The antibody Fv described here covered a largely helical face of a VapC toxin family PIN domain ribonuclease from Gammaproteobacteria. On that face, a charged stretch of arginines and glutamates lay beside hydrophobic patches of leucine, isoleucine, valine and phenylalanine.

Target sequence: MIYCDTSSLVKLYIIEEHSLWVRETFREQELVTSKVALPEMFSALSRRFDEGTLTESQLQVLKTNILSDWETFTVLDFEELRAAEMVLEHHLRGFDAVHLATALLLQERVEQPVPFSTFDSRLHHAAVAAGLQVLSPEKRPTG

Starting design: VH: QVQLKQSDAELVKPGASVKISCKASGYTFTRSQIHWVKQKPEQGLDWIGYIFPAKGTAKYNEKFKDKVTLTADKSSSTASMHLNSLTSEDSAVYFCKRQLFFISYWGQGTTLTVSS VL: DILMTQSHKFMSTSVGDRVSITCKASQDIGIFVAWYQQKPGRSPKVLIYSAALRGTGVPDRFTGSGSGTDFTLTISNVQSEDLTDYFCQQDLLNPLTFGVGTKLELK

Predicted starting complex, target first:
Amino acid sequence: MIYCDTSSLVKLYIIEEHSLWVRETFREQELVTSKVALPEMFSALSRRFDEGTLTESQLQVLKTNILSDWETFTVLDFEELRAAEMVLEHHLRGFDAVHLATALLLQERVEQPVPFSTFDSRLHHAAVAAGLQVLSPEKRPTG
Amino acid sequence: QVQLKQSDAELVKPGASVKISCKASGYTFTRSQIHWVKQKPEQGLDWIGYIFPAKGTAKYNEKFKDKVTLTADKSSSTASMHLNSLTSEDSAVYFCKRQLFFISYWGQGTTLTVSS
Amino acid sequence: DILMTQSHKFMSTSVGDRVSITCKASQDIGIFVAWYQQKPGRSPKVLIYSAALRGTGVPDRFTGSGSGTDFTLTISNVQSEDLTDYFCQQDLLNPLTFGVGTKLELK
């Protein structure tokens, strides 16, 4: 299983940098996320439509595909108090803190490591600091 | 290991109905769609539709919606396709496949022969 | 409905050759395409998904390329077991649709 934040899930639908890595990495995996991911994904689509990078036809297809796949994701509710603590401890935006808190709680409950996927730098660093295994594309060292 | 085992070949008379089953193992049955595909040698492959076992919701290709009913039984991890009012045009190999996003695993196929 | 067109029903090749099978979509489907191999009497086997990613256990001699409307399956160093049927499928929009297939034959 992999816990995925919205920045990772969006790459399944919008073809951009690392979309192939996401599709290969998530293959055959149970994908877990928070309930907040759905409105976040729709916000990402809405922004791209408003900016003119998606046509209305493309937007409707992507909305349909996300809603169909949503029934397949393992979608978790979240604990607002723990998420609030993550905001302060890691200087995160509210929904990023929801993702972090939800992933940590899942890992505690299943009593095994739960890989975490995000493409947000701040959330990535917070997840590492909190002790999660964070998945990312390999990059060559820069000198 | 993901496996889809389909029921045996069927020989049926025109006008009858038939049920083709697809038993899943090696994964959580309720977490992915089961799709159905019809194959005739001269006509290629036709997508029939899918069922999502968690909710029992099905989507159909418009050309099959009056011919086919898809069901799933969570307790036995079995998806089924019911075909009604059979004609010789329904003679084909029918496949079930598990679709998890962009990855699919196919059953072995079930040959249906509709003959008088 | 999205039409998937494979322009060649048959292609002749020899063992050790490199062959490319093409597929064209009637509209932009991004990378939402898969390639299948099917041997007579058998179920289809996924070779390529998401236009370019190999399925589990698929040899490196199979490569996929393309995006948008034009897609290619390339088989380098053709083996005797590769002389069979290949077809593409779009998985962007229902109803899902398939190419009619290309049969790869011994020259």

Every verdict on binding rests on scoring the interface of a predicted structure, so neither structures nor outcomes were measured. Residues are numbered sequentially along each chain, with H: and L: marking the binder's heavy and light chains and no prefix for the target. Each mutant was built on and compared with the working design, the best found up to that point.

## Mutant 1: L:Phe32 and L:Leu53

This mutant had leucine in place of L:Phe32, which lay against Arg23, and methionine in place of L:Leu53, which touched Leu20, Arg23 and Glu24. It scored far below the starting design. No reliable binding pose emerged, so the cause is uncertain, but changing both neighbours of Arg23 may have loosened the fit around it.

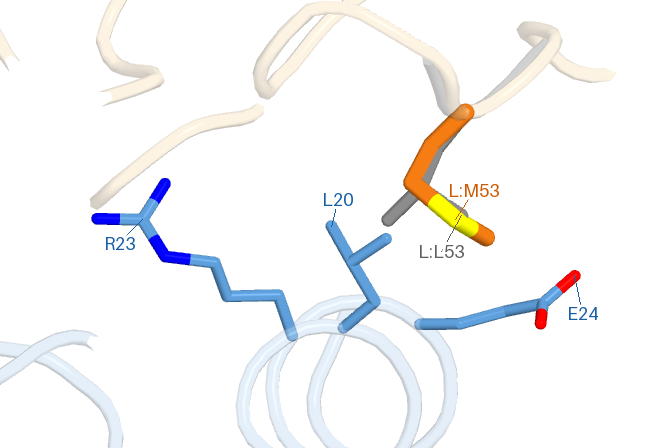
Methionine (orange) in place of L:Leu53 (gray) is laid onto the earlier pose, with target residues Leu20, Arg23 and Glu24 in blue. Here and below, any dashes link polar atoms that lie close in one sampled model; the discussion ignores those that don't recur across predictions.

## Mutant 2: H:Phe52 and H:Tyr105

Isoleucine went in place of H:Phe52, whose ring rested on Glu71, and tryptophan in place of H:Tyr105, which contacted and hydrogen-bonded to Glu28. Predicted affinity fell steeply, and the complex could not be modelled with confidence. Isoleucine lacks the flat ring and tryptophan the hydroxyl, and either loss could have mattered.

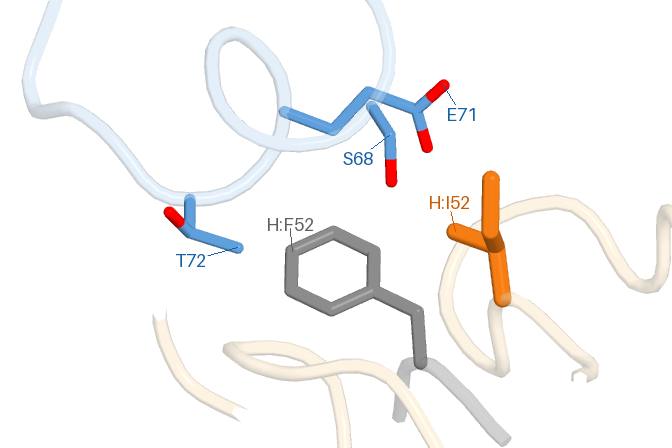
Isoleucine in place of H:Phe52 is shown near Ser68, Glu71 and Thr72.

## Mutant 3: L:Ile31

The sole substitution was tyrosine in place of L:Ile31, a CDR-L1 residue nestled against Ile15 and Arg23. It was predicted to be strongly deleterious. The antibody found no convincing placement, perhaps because the long, rigid ring did not fit where isoleucine had sat.

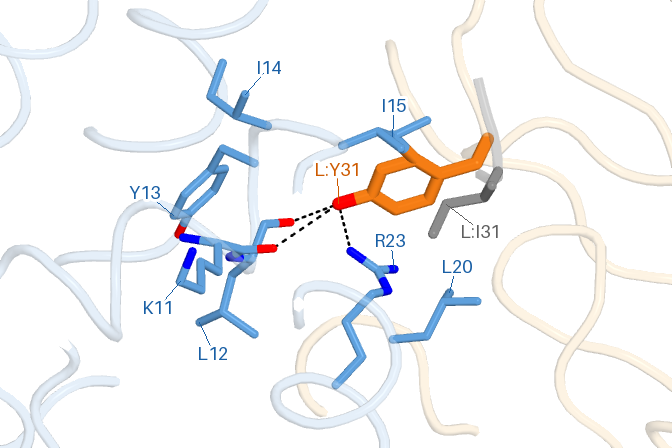
Tyrosine in place of L:Ile31 appears with Lys11 through Ile15, Leu20 and Arg23.

## Mutant 4: H:Ile103 and L:Arg54

Glutamate was put in place of H:Ile103, which leaned on Arg27, and aspartate in place of L:Arg54, whose backbone hydrogen-bonded to the same arginine. By the score, the pair was far inferior. There was no trustworthy pose to inspect, but acids near Arg27 might also be repelled by Glu24 and Glu28.

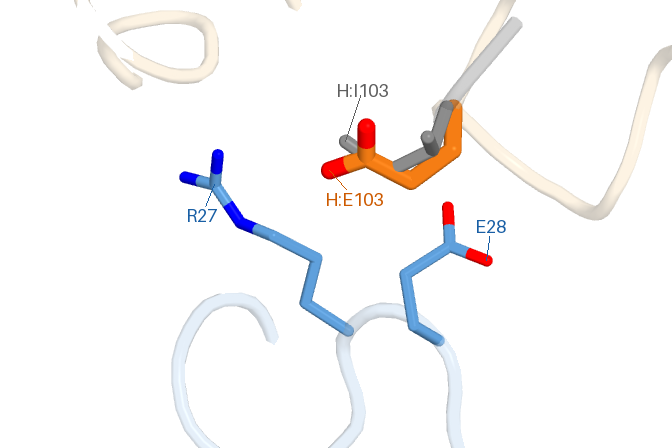
Glutamate in place of H:Ile103 is drawn beside Arg27 and Glu28.

## Mutant 5: L:Tyr49 and L:Leu92

Glutamate stood in place of L:Tyr49, a framework residue that lay against Arg27 and hydrogen-bonded to it. With it came phenylalanine in place of L:Leu92, which touched Val61 and made a backbone hydrogen bond to Asn65. The mutant scored below the working design.

L:Glu49 formed a salt bridge with Arg27, and L:Phe92 kept the leucine's contacts. Elsewhere L:Phe32 reached Tyr13, while H:Phe102 lost Leu12 and L:Ile31 lost Arg23. An exposed salt bridge may have been a poor trade for a ring lying against the arginine, though neither substitution was tested alone.

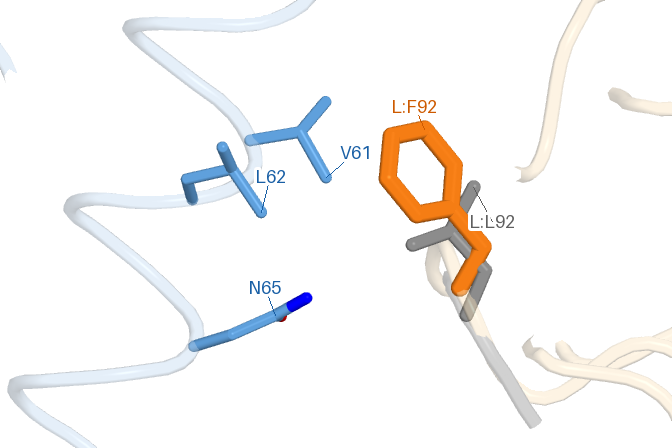
Phenylalanine in place of L:Leu92 is shown with Val61, Leu62 and Asn65.

## Mutant 6: H:Arg98 and L:Arg54

Valine in place of H:Arg98, which only grazed Glu28, was combined with tyrosine in place of L:Arg54, the backbone partner of Arg27. A large fall in predicted affinity followed, and no dependable pose was found. The old contacts explain little, although a residue at the base of CDR-H3, such as H:Arg98, can help shape the whole loop.

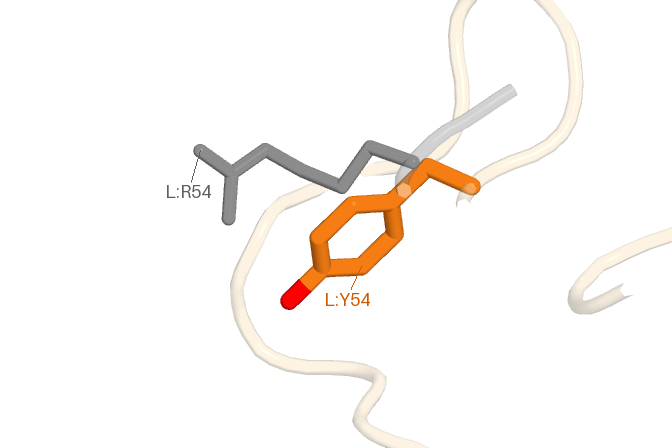
Tyrosine in place of L:Arg54 is shown with no target residue near enough to draw.

## Mutant 7: H:Phe101

In CDR-H3, proline went in place of H:Phe101, whose ring sat among Leu31, Asp69, Thr72 and Phe73. The substitution was predicted to be neutral and was not kept. Proline touched only Asp69, while neighbouring H:Phe102 gained contact with Phe26. That gain or a stiffer loop may have compensated, or the ring may have contributed less than its contacts suggested.

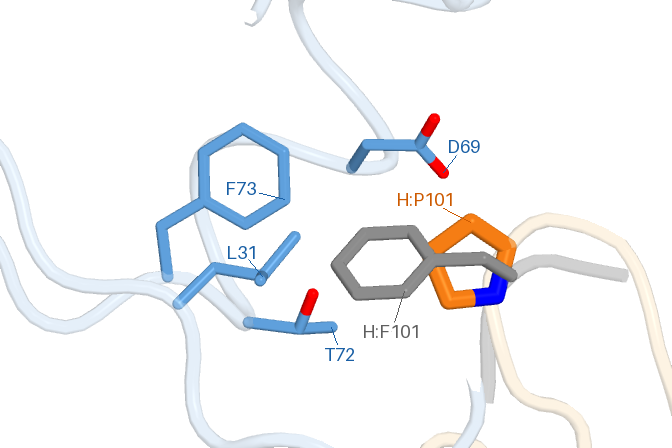
Proline in place of H:Phe101 appears with Leu31, Asp69, Thr72 and Phe73.

## Mutant 8: H:Arg31

This mutant carried asparagine in place of H:Arg31, a CDR-H1 residue that lay against Glu30 and formed a salt bridge with it. It scored about level with the working design, which stayed unchanged. The asparagine merely brushed Thr72, so the bridge was probably worth little, as is common where water competes for the charges.

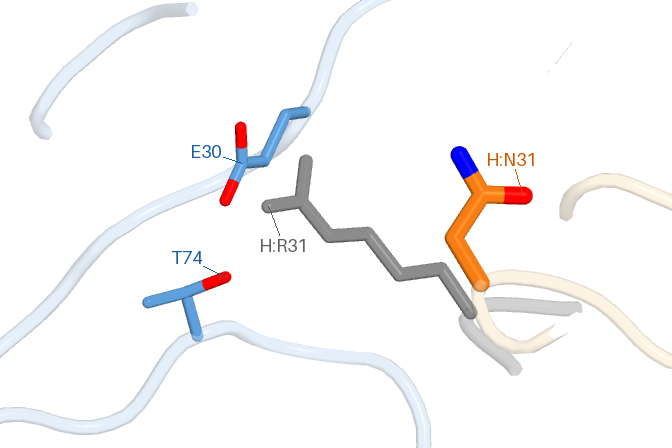
Asparagine in place of H:Arg31 is drawn with Glu30 and Thr74.

## Mutant 9: H:Arg31 and H:Lys55

Lysine was put in place of H:Arg31, the partner of Glu30, and serine in place of H:Lys55, which rested on Glu71 from CDR-H2. Predicted affinity rose, and this mutant became the working design.

H:Lys31 gave up the bridge and only skimmed Glu71 through Thr74, whereas H:Ser55 hydrogen-bonded to Glu71. A short hydroxyl side chain can engage a carboxylate with little loss of freedom, which may have helped, but the gain belongs to the pair.

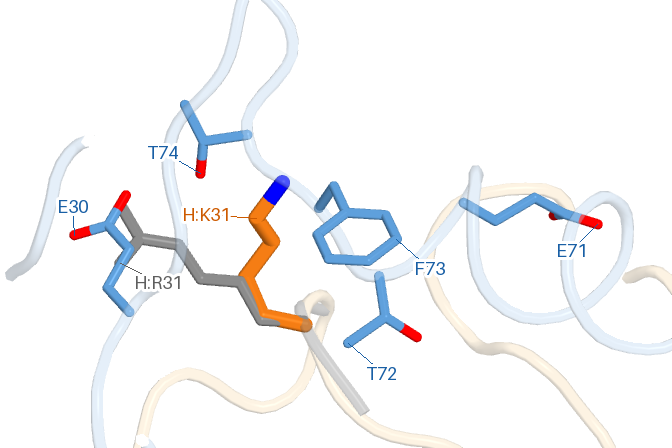
Lysine in place of H:Arg31 is shown near Glu30 and Glu71 through Thr74.

## Mutant 10: L:Gly30

Phenylalanine went in place of L:Gly30, a CDR-L1 residue with no consistent target contact. The mutant was superior by the score and was carried forward.

The new ring reached Ile15, Leu54, Gln58 and Leu62, and L:Asp28 gained a hydrogen bond to Gln58, although L:Ile31 lost touch with Arg23. The likely benefit was burial of a mostly hydrophobic patch that glycine had left open. Unlike the tyrosine tried at neighbouring L:Ile31, this ring apparently had room.

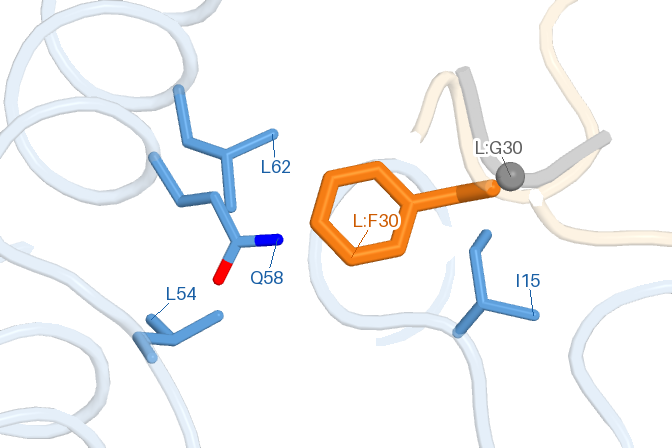
Phenylalanine in place of L:Gly30 appears with Ile15, Leu54, Gln58 and Leu62.

## Mutant 11: H:Phe101 and L:Leu92

Arginine stood in place of H:Phe101, which touched Leu31, Asp69, Thr72 and Phe73, and phenylalanine in place of L:Leu92, which met Val61 and Asn65 from CDR-L3. The pair scored above the working design, and both substitutions were kept.

H:Arg101 still lay against Leu31, Asp69 and Phe73, and added hydrogen bonds to Thr72 and the backbone of Gln29. L:Phe92 kept the old contacts and extended to Leu62. L:Phe32 gained Tyr13 and Leu62, while H:Ser55 lost its bond to Glu71. Arginine's aliphatic stem and polar tip plausibly suited a site of mixed character, and the larger light-chain ring may have covered more hydrophobic surface. Their shares cannot be separated.

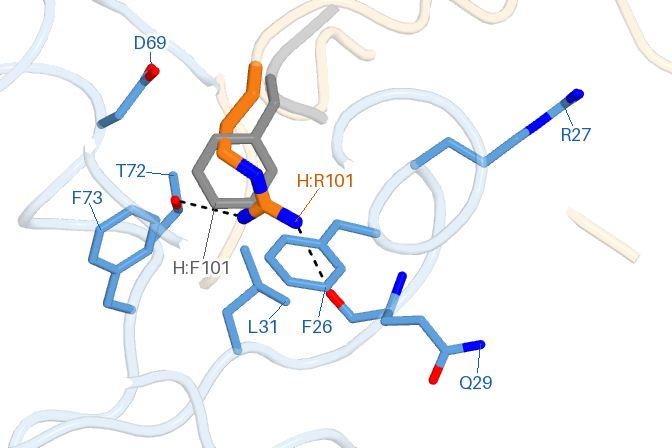
Arginine in place of H:Phe101 is shown among residues including Gln29, Leu31, Asp69, Thr72 and Phe73.

## Mutant 12: L:Arg54

Asparagine was tried in place of L:Arg54, which held Arg27 through a backbone hydrogen bond. Predicted affinity hardly moved, and arginine was retained. Asparagine made only glancing contact with Arg27, so neither the bond nor the arginine side chain seemed essential. This casts suspicion on the heavy-chain substitutions in mutants 4 and 6, without clearing aspartate or tyrosine at this position.

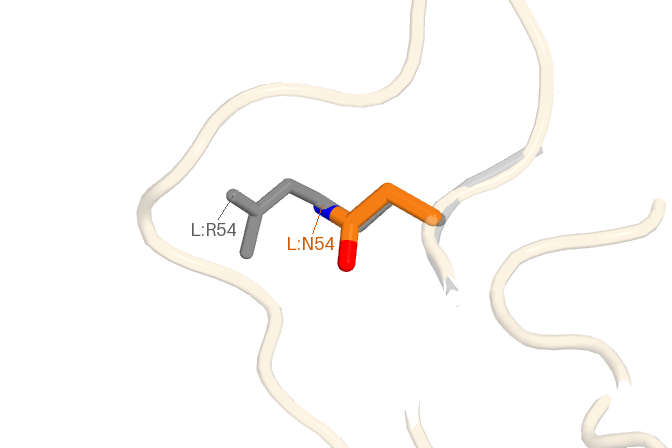
Asparagine in place of L:Arg54 is drawn with no target residue in range.

## Mutant 13: L:Phe32 and L:Ser50

This mutant had tyrosine in place of L:Phe32, by then in contact with Tyr13, Ile15, Arg23 and Leu62, and aspartate in place of L:Ser50, which hydrogen-bonded to Arg23. It scored far below the working design.

L:Tyr32 bonded to the backbone of Leu12 and Tyr13, and L:Asp50 made a salt bridge with Arg23. However, the old ring's packing disappeared, L:Phe30 lost Leu54 and L:Phe92 lost Leu62. New contacts from H:Phe52 to Thr72 and from H:Arg101 to the Phe26 backbone did not rescue it. The added polar bonds probably failed to repay the cost of shedding water and disturbing hydrophobic packing.

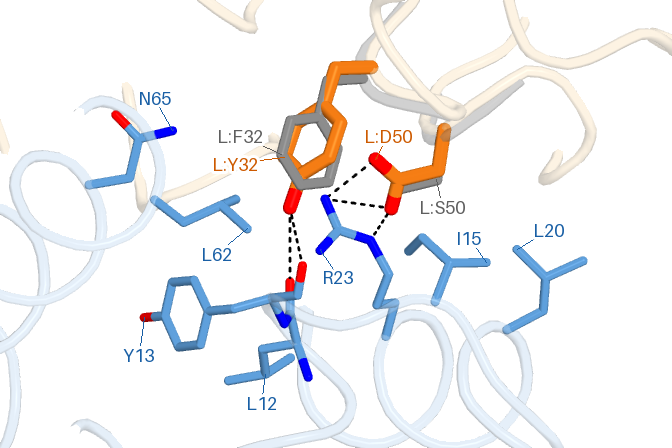
Tyrosine in place of L:Phe32 and aspartate in place of L:Ser50 appear with residues including Leu12, Tyr13, Arg23 and Leu62.

## Mutant 14: H:Arg101 and L:Leu53

Tyrosine went in place of H:Arg101, the hydrogen-bond partner of Gln29 and Thr72, and valine in place of L:Leu53, which spanned Leu20, Arg23 and Glu24. The combination was predicted to be deleterious.

Tyrosine packed much as the original phenylalanine had, without the arginine's hydrogen bonds, and valine fell short of Arg23. L:Thr56 switched its hydrogen bond from Arg27 to Glu28, and L:Phe30 lost Leu54. Either the missing bonds or the thinner cover over Arg23 could account for the decline.

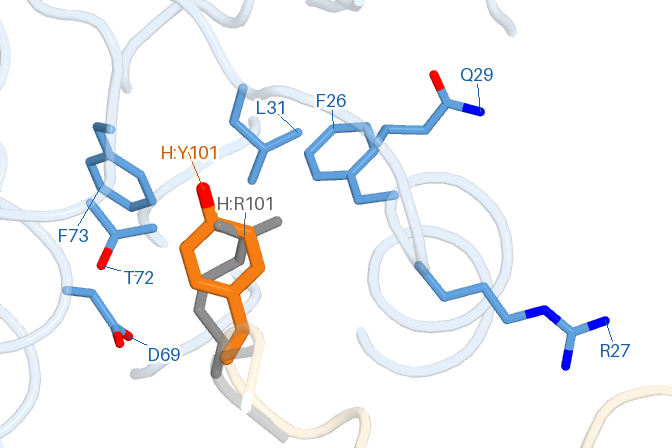
Tyrosine in place of H:Arg101 is shown with residues including Gln29, Leu31, Asp69, Thr72 and Phe73.

## Mutant 15: H:Ile103 and L:Ile31

Serine in place of H:Ile103, which leaned on Arg27, accompanied aspartate in place of L:Ile31, which touched Ile15. The result was inferior by the score.

H:Ser103 left Arg27 and hydrogen-bonded to Glu28, while L:Asp31 kept Ile15 and formed a salt bridge with Arg23. H:Lys31 gained a bond to Thr74. H:Arg101 bridged to Asp69 but lost its hold on Gln29, Leu31 and Thr72. The new polar links were apparently worth less than the packing and bonds they displaced.

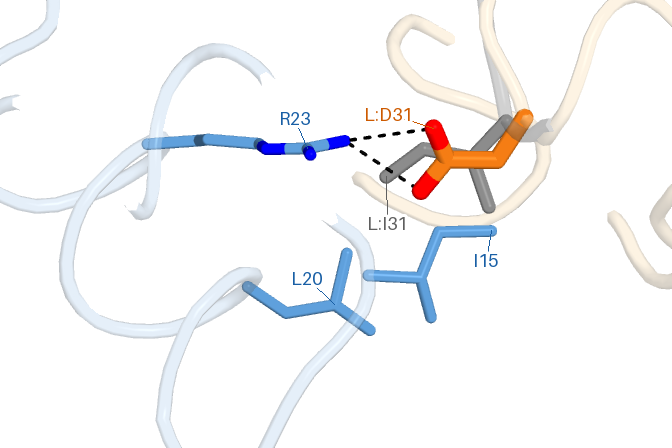
Aspartate in place of L:Ile31 is drawn beside Ile15, Leu20 and Arg23.

## Mutant 16: H:Arg101 and L:Ser50

Glycine was put in place of H:Arg101, removing the side chain that reached Gln29, Leu31, Asp69, Thr72 and Phe73, and arginine in place of L:Ser50, the partner of Arg23. Predicted affinity dropped sharply, leaving no credible pose. Proline had been tolerated at the heavy-chain position in an earlier design, so lost contacts may not be the whole explanation. Glycine could have loosened the loop, or the new arginine could have crowded and repelled Arg23.

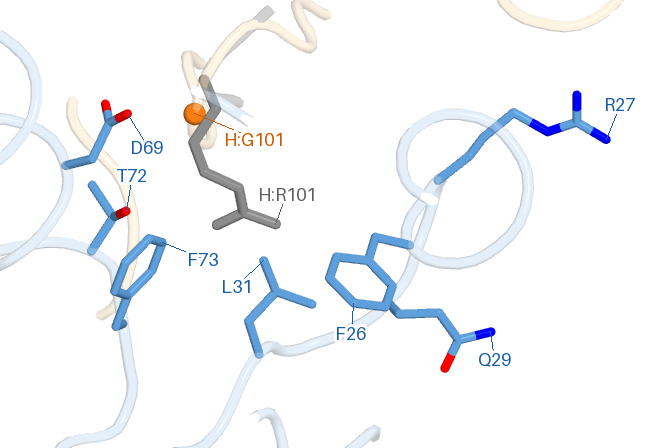
Glycine in place of H:Arg101 appears with residues including Gln29, Leu31, Asp69, Thr72 and Phe73.

## Mutant 17: H:Phe52 and L:Leu53

Histidine stood in place of H:Phe52, which rested on Glu71, and tryptophan in place of L:Leu53, which touched Leu20, Arg23 and Glu24. The pair was predicted to be strongly deleterious.

The antibody shifted on the target. H:His52 contacted Glu71 and hydrogen-bonded to Ser68, and L:Trp53 met Ile15, Leu20 and Arg23. In CDR-H3, H:Leu100 lost Glu28, and H:Arg101 lost Asp69 and Thr72. The bulky indole may have levered the binder out of position, though the histidine could also have contributed.

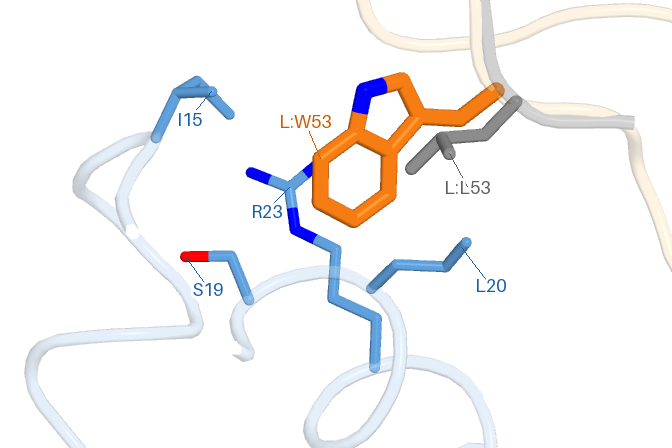
Tryptophan in place of L:Leu53 is shown near Ile15, Ser19, Leu20 and Arg23, with the old binder laid onto the new pose.

## The resulting design

Mutant 11 was the best overall, scoring far above the start with a confidently predicted interface. It carried H:Lys31 and H:Ser55 from mutant 9, L:Phe30 from mutant 10, and its own H:Arg101 and L:Phe92.

Final design: VH: QVQLKQSDAELVKPGASVKISCKASGYTFTKSQIHWVKQKPEQGLDWIGYIFPASGTAKYNEKFKDKVTLTADKSSSTASMHLNSLTSEDSAVYFCKRQLRFISYWGQGTTLTVSS VL: DILMTQSHKFMSTSVGDRVSITCKASQDIFIFVAWYQQKPGRSPKVLIYSAALRGTGVPDRFTGSGSGTDFTLTISNVQSEDLTDYFCQQDFLNPLTFGVGTKLELK

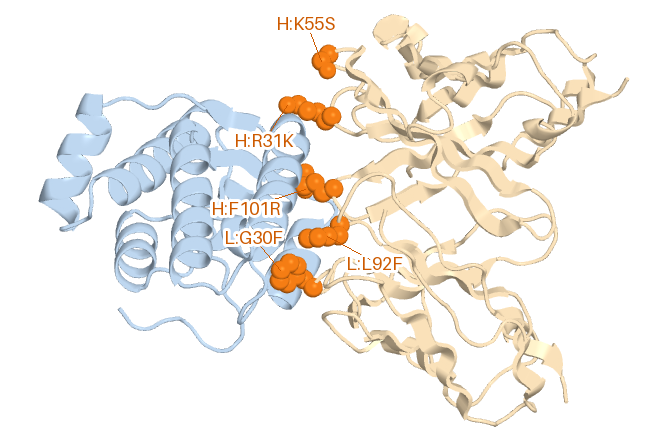
The whole final complex is shown with the target in pale blue, the binder in pale orange and the side chains that differ from the start as orange spheres.

## What this target wants from a binder

The predictions favored nonpolar rings over the patch formed by Tyr13, Ile15, Leu54, Val61 and Leu62. L:Phe30, L:Phe32 and L:Phe92 supplied them, and L:Phe30 was the only gain isolated by a single substitution. At the mixed site around Gln29, Leu31, Asp69 and Thr72, the best design used H:Arg101, which could both pack and donate hydrogen bonds.

Around Arg23 and Arg27, the favored side chains were uncharged: H:Phe102, H:Ile103 and L:Leu53 for packing, and L:Tyr49, L:Ser50 and L:Thr56 for hydrogen bonds. H:Leu100 and H:Tyr105 at Glu28, H:Gln33 at Ser68 and H:Phe52 at Glu71 also persisted, whereas H:Arg31 and L:Arg54 each tolerated asparagine.

The predictions argued against tyrosine in place of L:Ile31. Less certainly, because the substitutions came in pairs, they also disfavored replacing L:Phe32, L:Leu53 or H:Phe52, and setting acids against the target's arginines. Every mutant that introduced an acid near Arg23 or Arg27 scored lower, even when a salt bridge formed in the model.